# An antibody Fv against a Dyadobacter dehydratase

The binder covers a surface made mostly of β-strands on 3-hydroxyacyl-[acyl-carrier-protein] dehydratase from Dyadobacter, along with part of a helix and a loop. Hydrophobic side chains lie there beside charged ones. Every structure and every change in binding described here comes from computation, not measurement.

Target: MPLSNLYTITTLEQTPEQINCTLQIDAAHPVFQGHFPGSPVLPGVVQLEMVKAVLSKALGKAFALKEMSTCKFLEVLNPTETPQLTIQIQYKGVEPLDVNAVGKHGEKTYFKARASFQSII

Starting Fv: VH: EVQLVQSGAEVKKPGASVKVSCKASGYTFTNYFIHWVRQAPGQGLEWIGGILLLIGFTIYRRKFQGRVTMTADTSTSTVYMELSSLRSEDTAVYYCARDGEDGFGYWGQGTLVTVSS VL: DVQVTQSPSSLSASVGDRVTITCRSSQSDTFPLGKDPFSWYLHKPGKAPQLLIYEVPDLASGVPDRFSGSGSGTDFTLTISSLQPEDFATYYCMQTYSVPLTFGQGTKVEIK

Modelled complex:
Amino acid sequence: MPLSNLYTITTLEQTPEQINCTLQIDAAHPVFQGHFPGSPVLPGVVQLEMVKAVLSKALGKAFALKEMSTCKFLEVLNPTETPQLTIQIQYKGVEPLDVNAVGKHGEKTYFKARASFQSII
Amino acid sequence: EVQLVQSGAEVKKPGASVKVSCKASGYTFTNYFIHWVRQAPGQGLEWIGGILLLIGFTIYRRKFQGRVTMTADTSTSTVYMELSSLRSEDTAVYYCARDGEDGFGYWGQGTLVTVSS
Amino acid sequence: DVQVTQSPSSLSASVGDRVTITCRSSQSDTFPLGKDPFSWYLHKPGKAPQLLIYEVPDLASGVPDRFSGSGSGTDFTLTISSLQPEDFATYYCMQTYSVPLTFGQGTKVEIK
Repeated sequence: MPLSNLYTITTLEQTPEQINCTLQIDAAHPVFQGHFPGSPVLPGVVQLEMVKAVLSKALGKAFALKEMSTCKFLEVLNPTETPQLTIQIQYKGVEPLDVNAVGKHGEKTYFKARASFQSII
Repeated sequence: EVQLVQSGAEVKKPGASVKVSCKASGYTFTNYFIHWVRQAPGQGLEWIGGILLLIGFTIYRRKFQGRVTMTADTSTSTVYMELSSLRSEDTAVYYCARDGEDGFGYWGQGTLVTVSS
Repeated sequence: DVQVTQSPSSLSASVGDRVTITCRSSQSDTFPLGKDPFSWYLHKPGKAPQLLIYEVPDLASGVPDRFSGSGSGTDFTLTISSLQPEDFATYYCMQTYSVPLTFGQGTKVEIK
């Protein structure tokens, strides 16, 4: 299923070791009719793809997941109630790129992941 | 409540394979890593690998690469670990554990696998 | 691979004693704004491991406050302030910031 226009990066701030990014989520996107009827939920796989998208935009490269030591989904995100997610990424290294990512909004943390990525040429 | 229930003890000969099951309940099965950890007699805990079904991700400790396969059946909420080409040093208690909000807070009861001729 | 070295490998103690167990990792998790994904487990023969500390210093739910975790970088400590009869067990630390996940070799705490 194509995920085009499901989310849009609205702000992106970058330092040499950190990225802070805000994304808007289109709560009317067709994916939420199937996930789940009457109870829209932002899929965890999309939250991880958002991390990749943010890394690619900030660093100007395409990335593939190489390894992952932790991945936790701590809260269910209903996009009709929470149409916005902030992703904070701490990163270091080059090949692999080591990443500590957190997705949050307000007082809630929605996911945490520790992973390494490899650039795609 | 989160529960992990493992299959029963196995006795195997060298060169055989063993497949241990870990049935999960009380949580969204696909959203958490399930890890496998073993303890051989007189030894410490050793991580074998893990599976996260949400993204179809498996990772294995290098020493087990090529001998271990982790799979799952979402219809039964069951993870499997298969270890092939068994050796006597594979004799151990095998545990599954869920990596959740509070770390490895939930473990299966353990499955003794004995490899002897 | 991140090696985790635990000390001592064994110790003898009496009920009421303060017990300190240390772990040293070969590499730190150097992300400046996170908790260290370093945990401690209690393990008794015939039972599954039991989580004590899940991200230093956070105590797992239901674990008595006589247990505490401290440290950062490469050096981590589990302290049992007043040892109880149920605390005689083998203790393991584990790092979860790097693949492969690795445990310390264990510390057996025995009755003196």

Numbering is sequential along each chain. Binder residues are marked heavy or light, and unmarked residues belong to the target. Each step mutates the template, the best design so far.

## The loops around Lys72 and Gln90

Q: Heavy Tyr32 grazes Phe73, heavy Gly100 hydrogen-bonds to Lys72 through its backbone, light Leu33 brushes Gln18 and Gln90, and light Lys35 just reaches Arg114. What follows from heavy Tyr32→Phe and Gly100→Gln with light Leu33→Glu and Lys35→Gln?

A: Predicted affinity falls, so the template stays. Heavy Phe32 and heavy Asp102 engage Lys72, and light Glu33 hydrogen-bonds to Gln18. However, the backbone bond to Lys72 disappears, as does heavy Glu101's contact with Leu74. CDR-H3 may need glycine's flexibility, though this step does not isolate it.

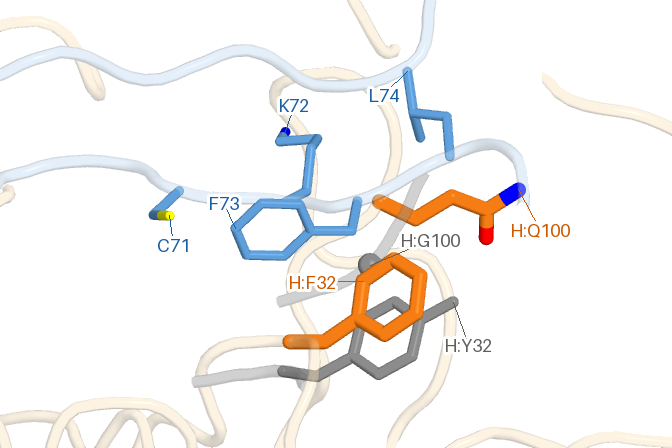
Heavy Tyr32→Phe and Gly100→Gln near Lys72 and Phe73, with old side chains gray, new ones orange and target residues blue. In every panel, a dashed line is a polar contact in that particular model; the description keeps to bonds found in a majority of the models.

Q: Heavy Phe33 rests on Met68 and Cys71, while light Phe31 lies across Gln90, Tyr91, Asp98, Val99 and Asn100. How do heavy Phe33→Tyr and light Phe31→Thr fare?

A: The design is predicted to bind far more weakly and is dropped. No reliable pose emerges, so a buried hydroxyl or a missing ring can only be guessed at as the cause.

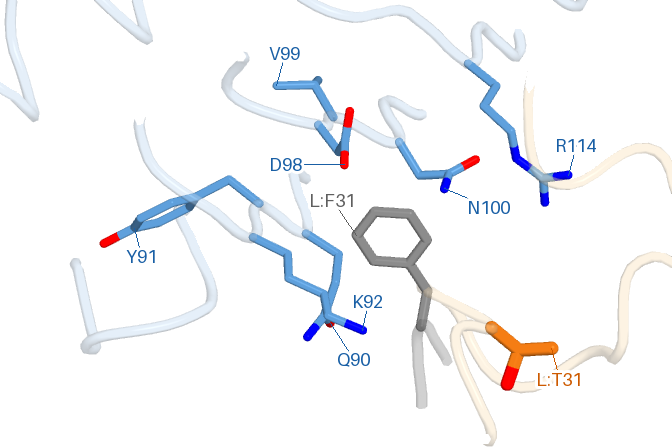
Light Phe31→Thr beside Gln90, Tyr91 and Asn100.

Q: Light Pro32, in CDR-L1, only skims Gln90. What does light Pro32→Tyr do?

A: Predicted affinity holds about level, and proline stays. Tyrosine also just skims Gln90, although light Tyr97 gains contact with Arg114. The larger ring apparently finds little to cover.

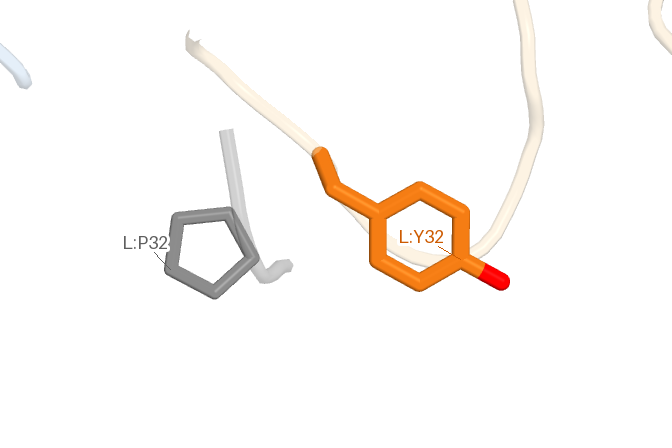
Light Pro32→Tyr, with the old binder laid onto the new pose.

## The strand through Met68 and its neighbours

Q: Heavy Phe57 lies against Leu65, Glu67 and Met68, and the backbone of light Thr96 hydrogen-bonds to Ser69. What about heavy Phe57→Tyr with light Thr96→Asp?

A: Predicted binding is essentially unchanged, and neither is kept. Tyrosine adds a hydrogen bond to the Met68 backbone, while aspartate retains the main-chain bond to Ser69. The new bond may only repay the cost of shedding water, or the mutations may offset each other.

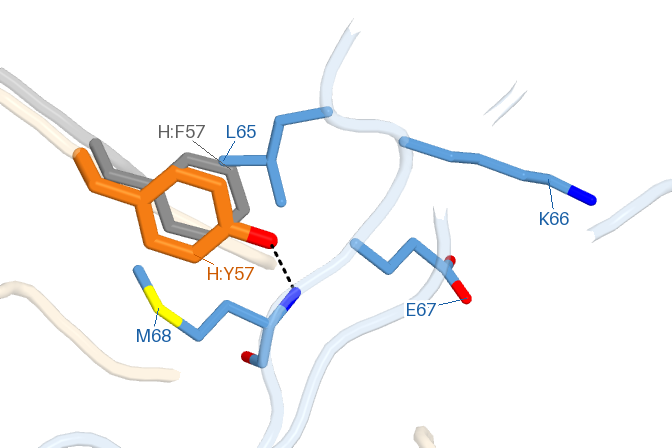
Heavy Phe57→Tyr beside Leu65, Glu67 and Met68.

Q: Heavy Tyr32 grazes Phe73, heavy Leu52 meets Cys71, light Asp29 forms a salt bridge with Arg114, and light Thr96 bonds to Ser69. What comes of heavy Tyr32→Ser and Leu52→Met with light Asp29→Trp and Thr96→Leu?

A: This variant is predicted to bind worse and is set aside. Heavy Met52 reaches both Cys71 and Phe73, but the Arg114 bridge is gone and light Phe31 loses Asp98 and Val99. The losses in CDR-L1 plausibly outweigh the added packing.

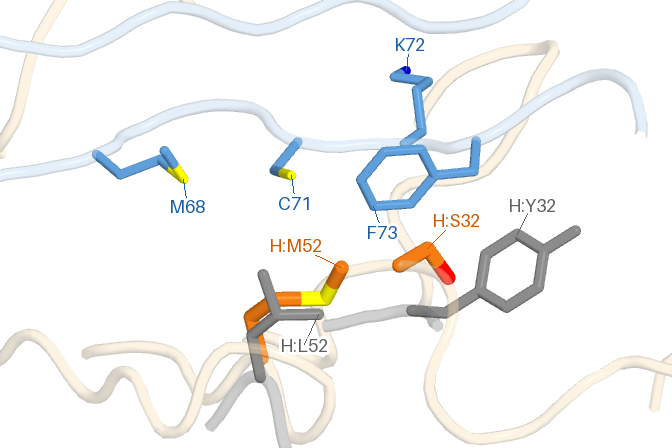
Heavy Leu52→Met and Tyr32→Ser near Cys71, Lys72 and Phe73.

Q: Heavy Asp99 pairs with Lys72 and light Asp29 with Arg114, while heavy Tyr32 and light Pro32 brush Phe73 and Gln90, respectively. Where do heavy Tyr32→Phe and Asp99→Asn with light Asp29→Thr and Pro32→Thr lead?

A: Predicted affinity falls steeply, and the template stands. The pose is too uncertain to read, but removing two acids that face basic residues is a reasonable suspect.

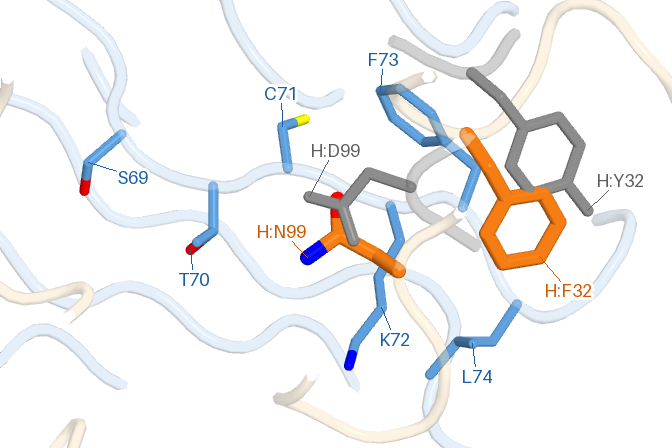
Heavy Asp99→Asn and Tyr32→Phe near Thr70, Lys72 and Phe73.

Q: Heavy Phe57 still covers Leu65, Glu67 and Met68, and light Thr30 just reaches Lys92. What happens with heavy Phe57→Tyr and light Thr30→Pro?

A: The design is predicted to bind better and becomes the template. Tyrosine again bonds to the Met68 backbone, and proline only grazes Lys92. Since the same tyrosine brought no net gain earlier, proline may help by stiffening CDR-L1, but neither is tested alone.

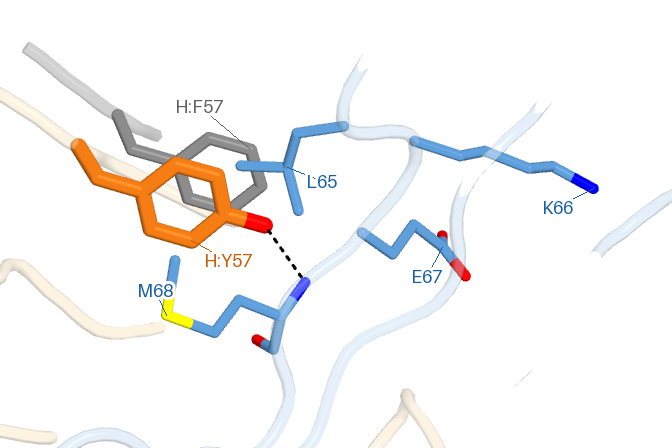
Heavy Phe57→Tyr along the stretch from Leu65 to Met68.

## CDR-L1, CDR-H1 and the surface around Arg114

Q: In this template, light Lys35 has no lasting contact with the target. What does light Lys35→Asp change?

A: Predicted affinity rises, and the mutation is carried forward. The aspartate only brushes Arg114, while the light Leu33 backbone gains a hydrogen bond to Gln90 and light Glu55 a salt bridge with Lys72. Swapping positive charge for negative probably suits this basic neighbourhood even without close contact.

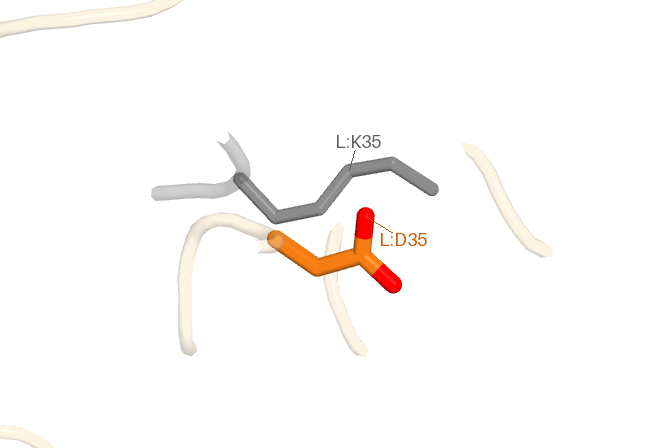
Light Lys35→Asp, with no target residue near enough to draw.

Q: Heavy Tyr32 grazes Phe73, and heavy Phe33 sits on Met68, Thr70 and Cys71. How does the Fv take heavy Tyr32→Arg and Phe33→Ser?

A: It is predicted to bind much worse, so both are discarded. Arginine hydrogen-bonds to the Phe73 backbone, but serine holds no steady contact, and light-chain contacts with Arg114, Lys72 and Ser69 vanish. The heavy Phe33 ring may help seat both chains.

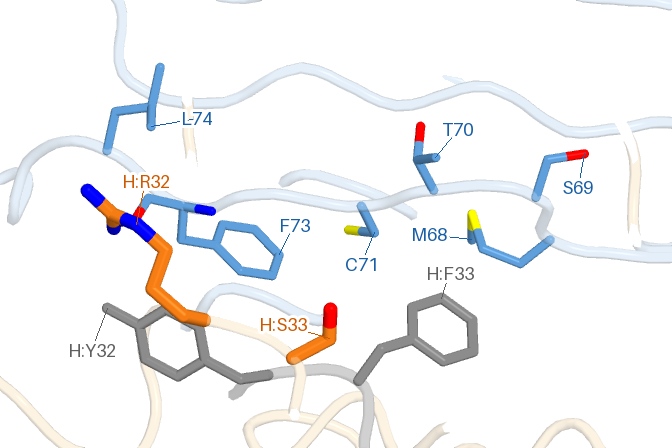
Heavy Phe33→Ser and Tyr32→Arg near Met68, Cys71 and Phe73.

Q: Heavy Phe33 occupies that same patch, heavy Ile59 brushes Glu67 and Met68, light Asp29 pairs with Arg114, and light Phe31 covers the strands around Tyr91 and Val99. What results from heavy Phe33→Leu and Ile59→Val with light Asp29→Leu and Phe31→Leu?

A: A large fall in predicted affinity leaves the template in place. Heavy Leu33 misses Met68, light Leu29 cannot form the salt bridge, and light Leu31 merely grazes Gln90. Leucine seems a poor substitute for either a broad ring or a charge, although the effects cannot be separated.

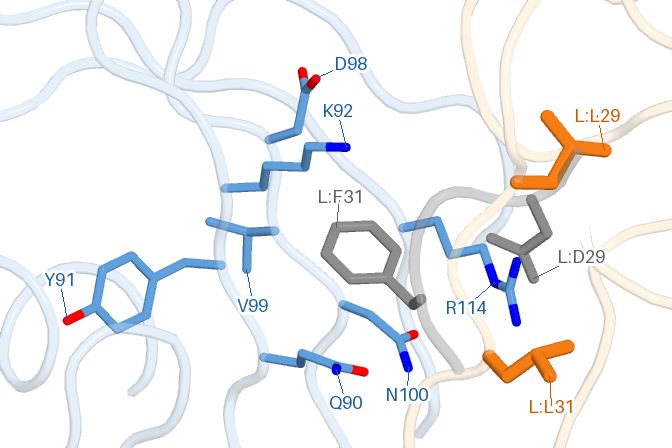
Light Phe31→Leu and Asp29→Leu near Gln90, Tyr91 and Arg114.

## CDR-L3 and CDR-H2 around Ser69

Q: Light Val99 nestles against Glu67 and Ser69. What is the effect of light Val99→His?

A: Predicted affinity falls sharply, and valine stays. Histidine makes only glancing contact with both residues, light Leu33 loses its bond to Gln90, and light Tyr97 leaves Arg114. The bigger, more polar ring probably fits poorly where compact valine sits.

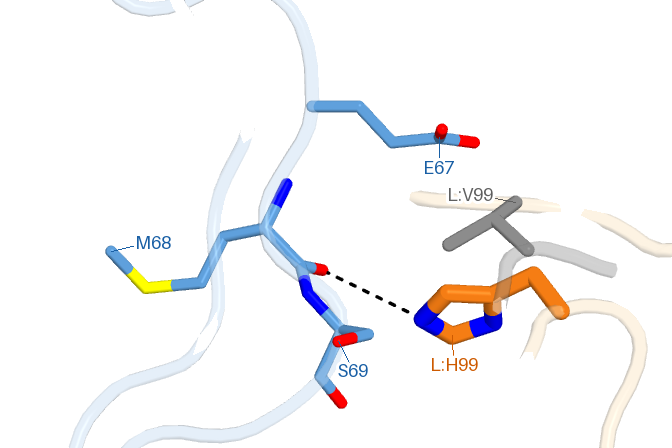
Light Val99→His beside Glu67, Met68 and Ser69.

Q: Heavy Leu52 meets Cys71, heavy Tyr57 lies along Leu65, Glu67 and Met68, light Tyr97 leans on Arg114, and light Leu101 skims Ser69. What do heavy Leu52→Phe and Tyr57→Met with light Tyr97→Phe and Leu101→His bring?

A: The Fv is predicted to bind more tightly, and all four enter the template. Heavy Phe52 spans Met68 and Cys71, while heavy Met57 keeps only Leu65, giving up the backbone hydrogen bond. Both new light residues make only faint contact, but light Asp35 now forms a salt bridge with Lys112. Fuller packing at heavy 52 may contribute, though no single mutation can claim the gain.

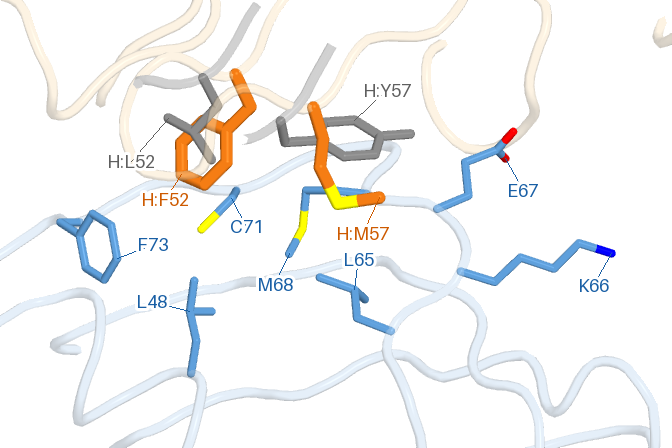
Heavy Tyr57→Met and Leu52→Phe near Leu65, Met68 and Cys71.

## Lys112, Arg114 and the packing surfaces

Q: Heavy Asn31 grazes Phe73, heavy Glu101 rests on Leu74, light Pro32 skims Gln90, and light Glu55 pairs with Lys112. What about heavy Asn31→Tyr and Glu101→Met with light Pro32→Tyr and Glu55→Val?

A: This combination is predicted to bind far worse and is not kept. Heavy Tyr31 settles against Phe73 and heavy Met101 retains Leu74, but light Val55 loses Lys112. Added hydrophobic contact apparently cannot make up for removing two acids near a basic surface.

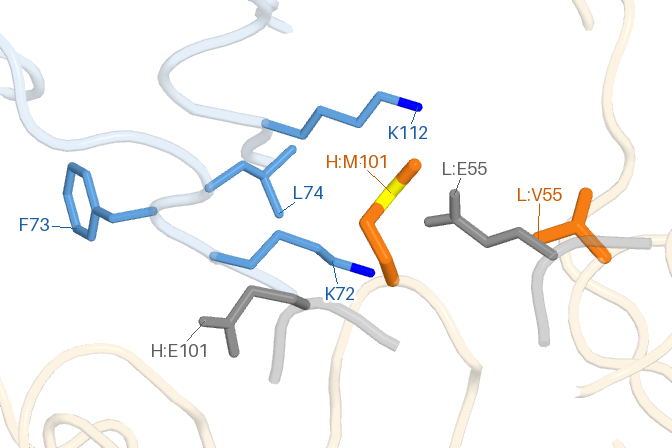
Heavy Glu101→Met and light Glu55→Val near Lys72, Leu74 and Lys112.

Q: Heavy Phe52 covers Met68 and Cys71, and light Asp29 pairs with Arg114. How do heavy Phe52→Val and light Asp29→Gly compare?

A: Predicted affinity falls a long way, so the template is retained. Valine still reaches both partners, but the light-chain bridges from positions 29 and 35 are lost, and heavy Phe33 slips off Met68. Lost charge, a floppier loop and a smaller side chain could all contribute.

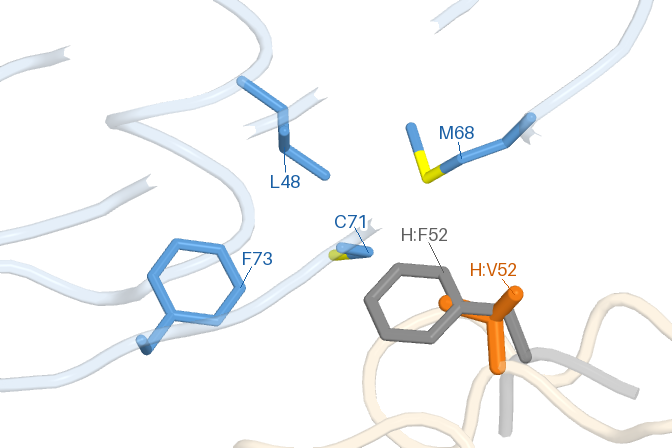
Heavy Phe52→Val near Met68, Cys71 and Phe73.

Q: Heavy Phe33 lies along Met68 to Thr70, heavy Ile59 meets Glu67, light Phe31 covers Gln90 to Lys92 and Asp98 to Asn100, and light Val99 touches Ser69. What follows from heavy Phe33→Leu and Ile59→Met with light Phe31→Trp and Val99→Tyr?

A: The variant is predicted to bind much more weakly and is dropped. With no dependable pose, contacts cannot explain this, though it echoes earlier steps that shrink heavy 33 or enlarge light 99.

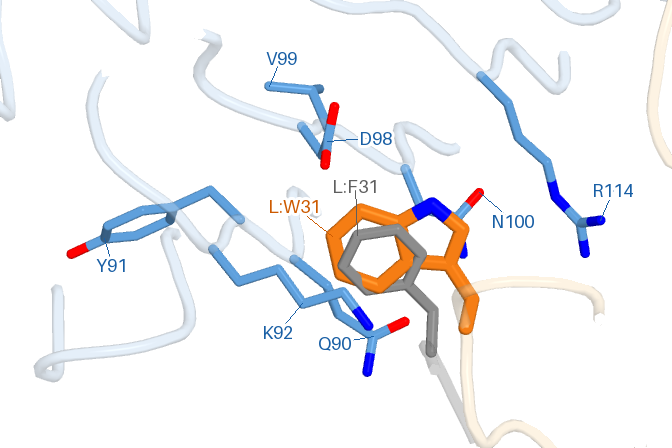
Light Phe31→Trp beside Gln90, Tyr91 and Asn100.

## The whole interface

The best design carries heavy Leu52→Phe and Phe57→Met (by way of tyrosine), with light Thr30→Pro, Lys35→Asp, Tyr97→Phe and Leu101→His. It is predicted to bind far better than the start, with a confidently modelled interface.

Final Fv: VH: EVQLVQSGAEVKKPGASVKVSCKASGYTFTNYFIHWVRQAPGQGLEWIGGIFLLIGMTIYRRKFQGRVTMTADTSTSTVYMELSSLRSEDTAVYYCARDGEDGFGYWGQGTLVTVSS VL: DVQVTQSPSSLSASVGDRVTITCRSSQSDPFPLGDDPFSWYLHKPGKAPQLLIYEVPDLASGVPDRFSGSGSGTDFTLTISSLQPEDFATYYCMQTFSVPHTFGQGTKVEIK

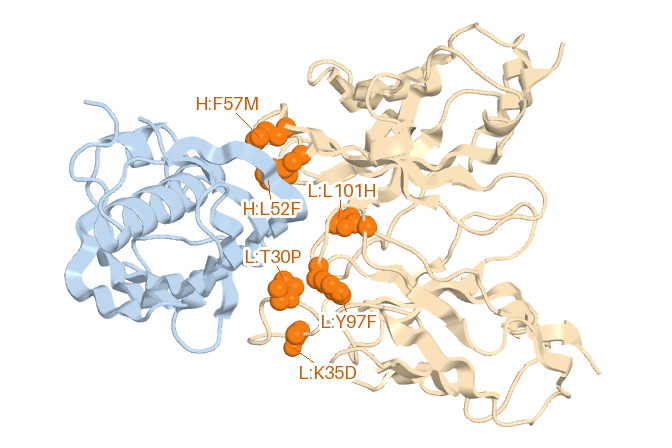
The final complex, with the target pale blue, the binder pale orange and side chains that differ from the start as orange spheres.

The predictions favor acids facing the target's basic residues: heavy Asp99 at Lys72, light Asp29 at Arg114, and light Asp35 and Glu55 at Lys112. Of these, only light Asp35 is tested alone.

They also favor phenylalanine at heavy 33 and 52, over the strand from Met68 to Cys71, and at light 31, across the strands bearing Tyr91 and Val99. Hydrophobic heavy Leu54 and Met57 cover the helix and Leu65, respectively, heavy Gly100 offers its backbone to Lys72, and compact light Val99 fits against Ser69.

The changes to avoid, by these predictions, are a bulky ring at light 99, a return to lysine at light 35, removal of the bridging acids, and replacement of heavy Phe33 or light Phe31. The last two warnings rest on combined mutations, but every step that includes such a change lowers predicted affinity, even when it adds contacts elsewhere.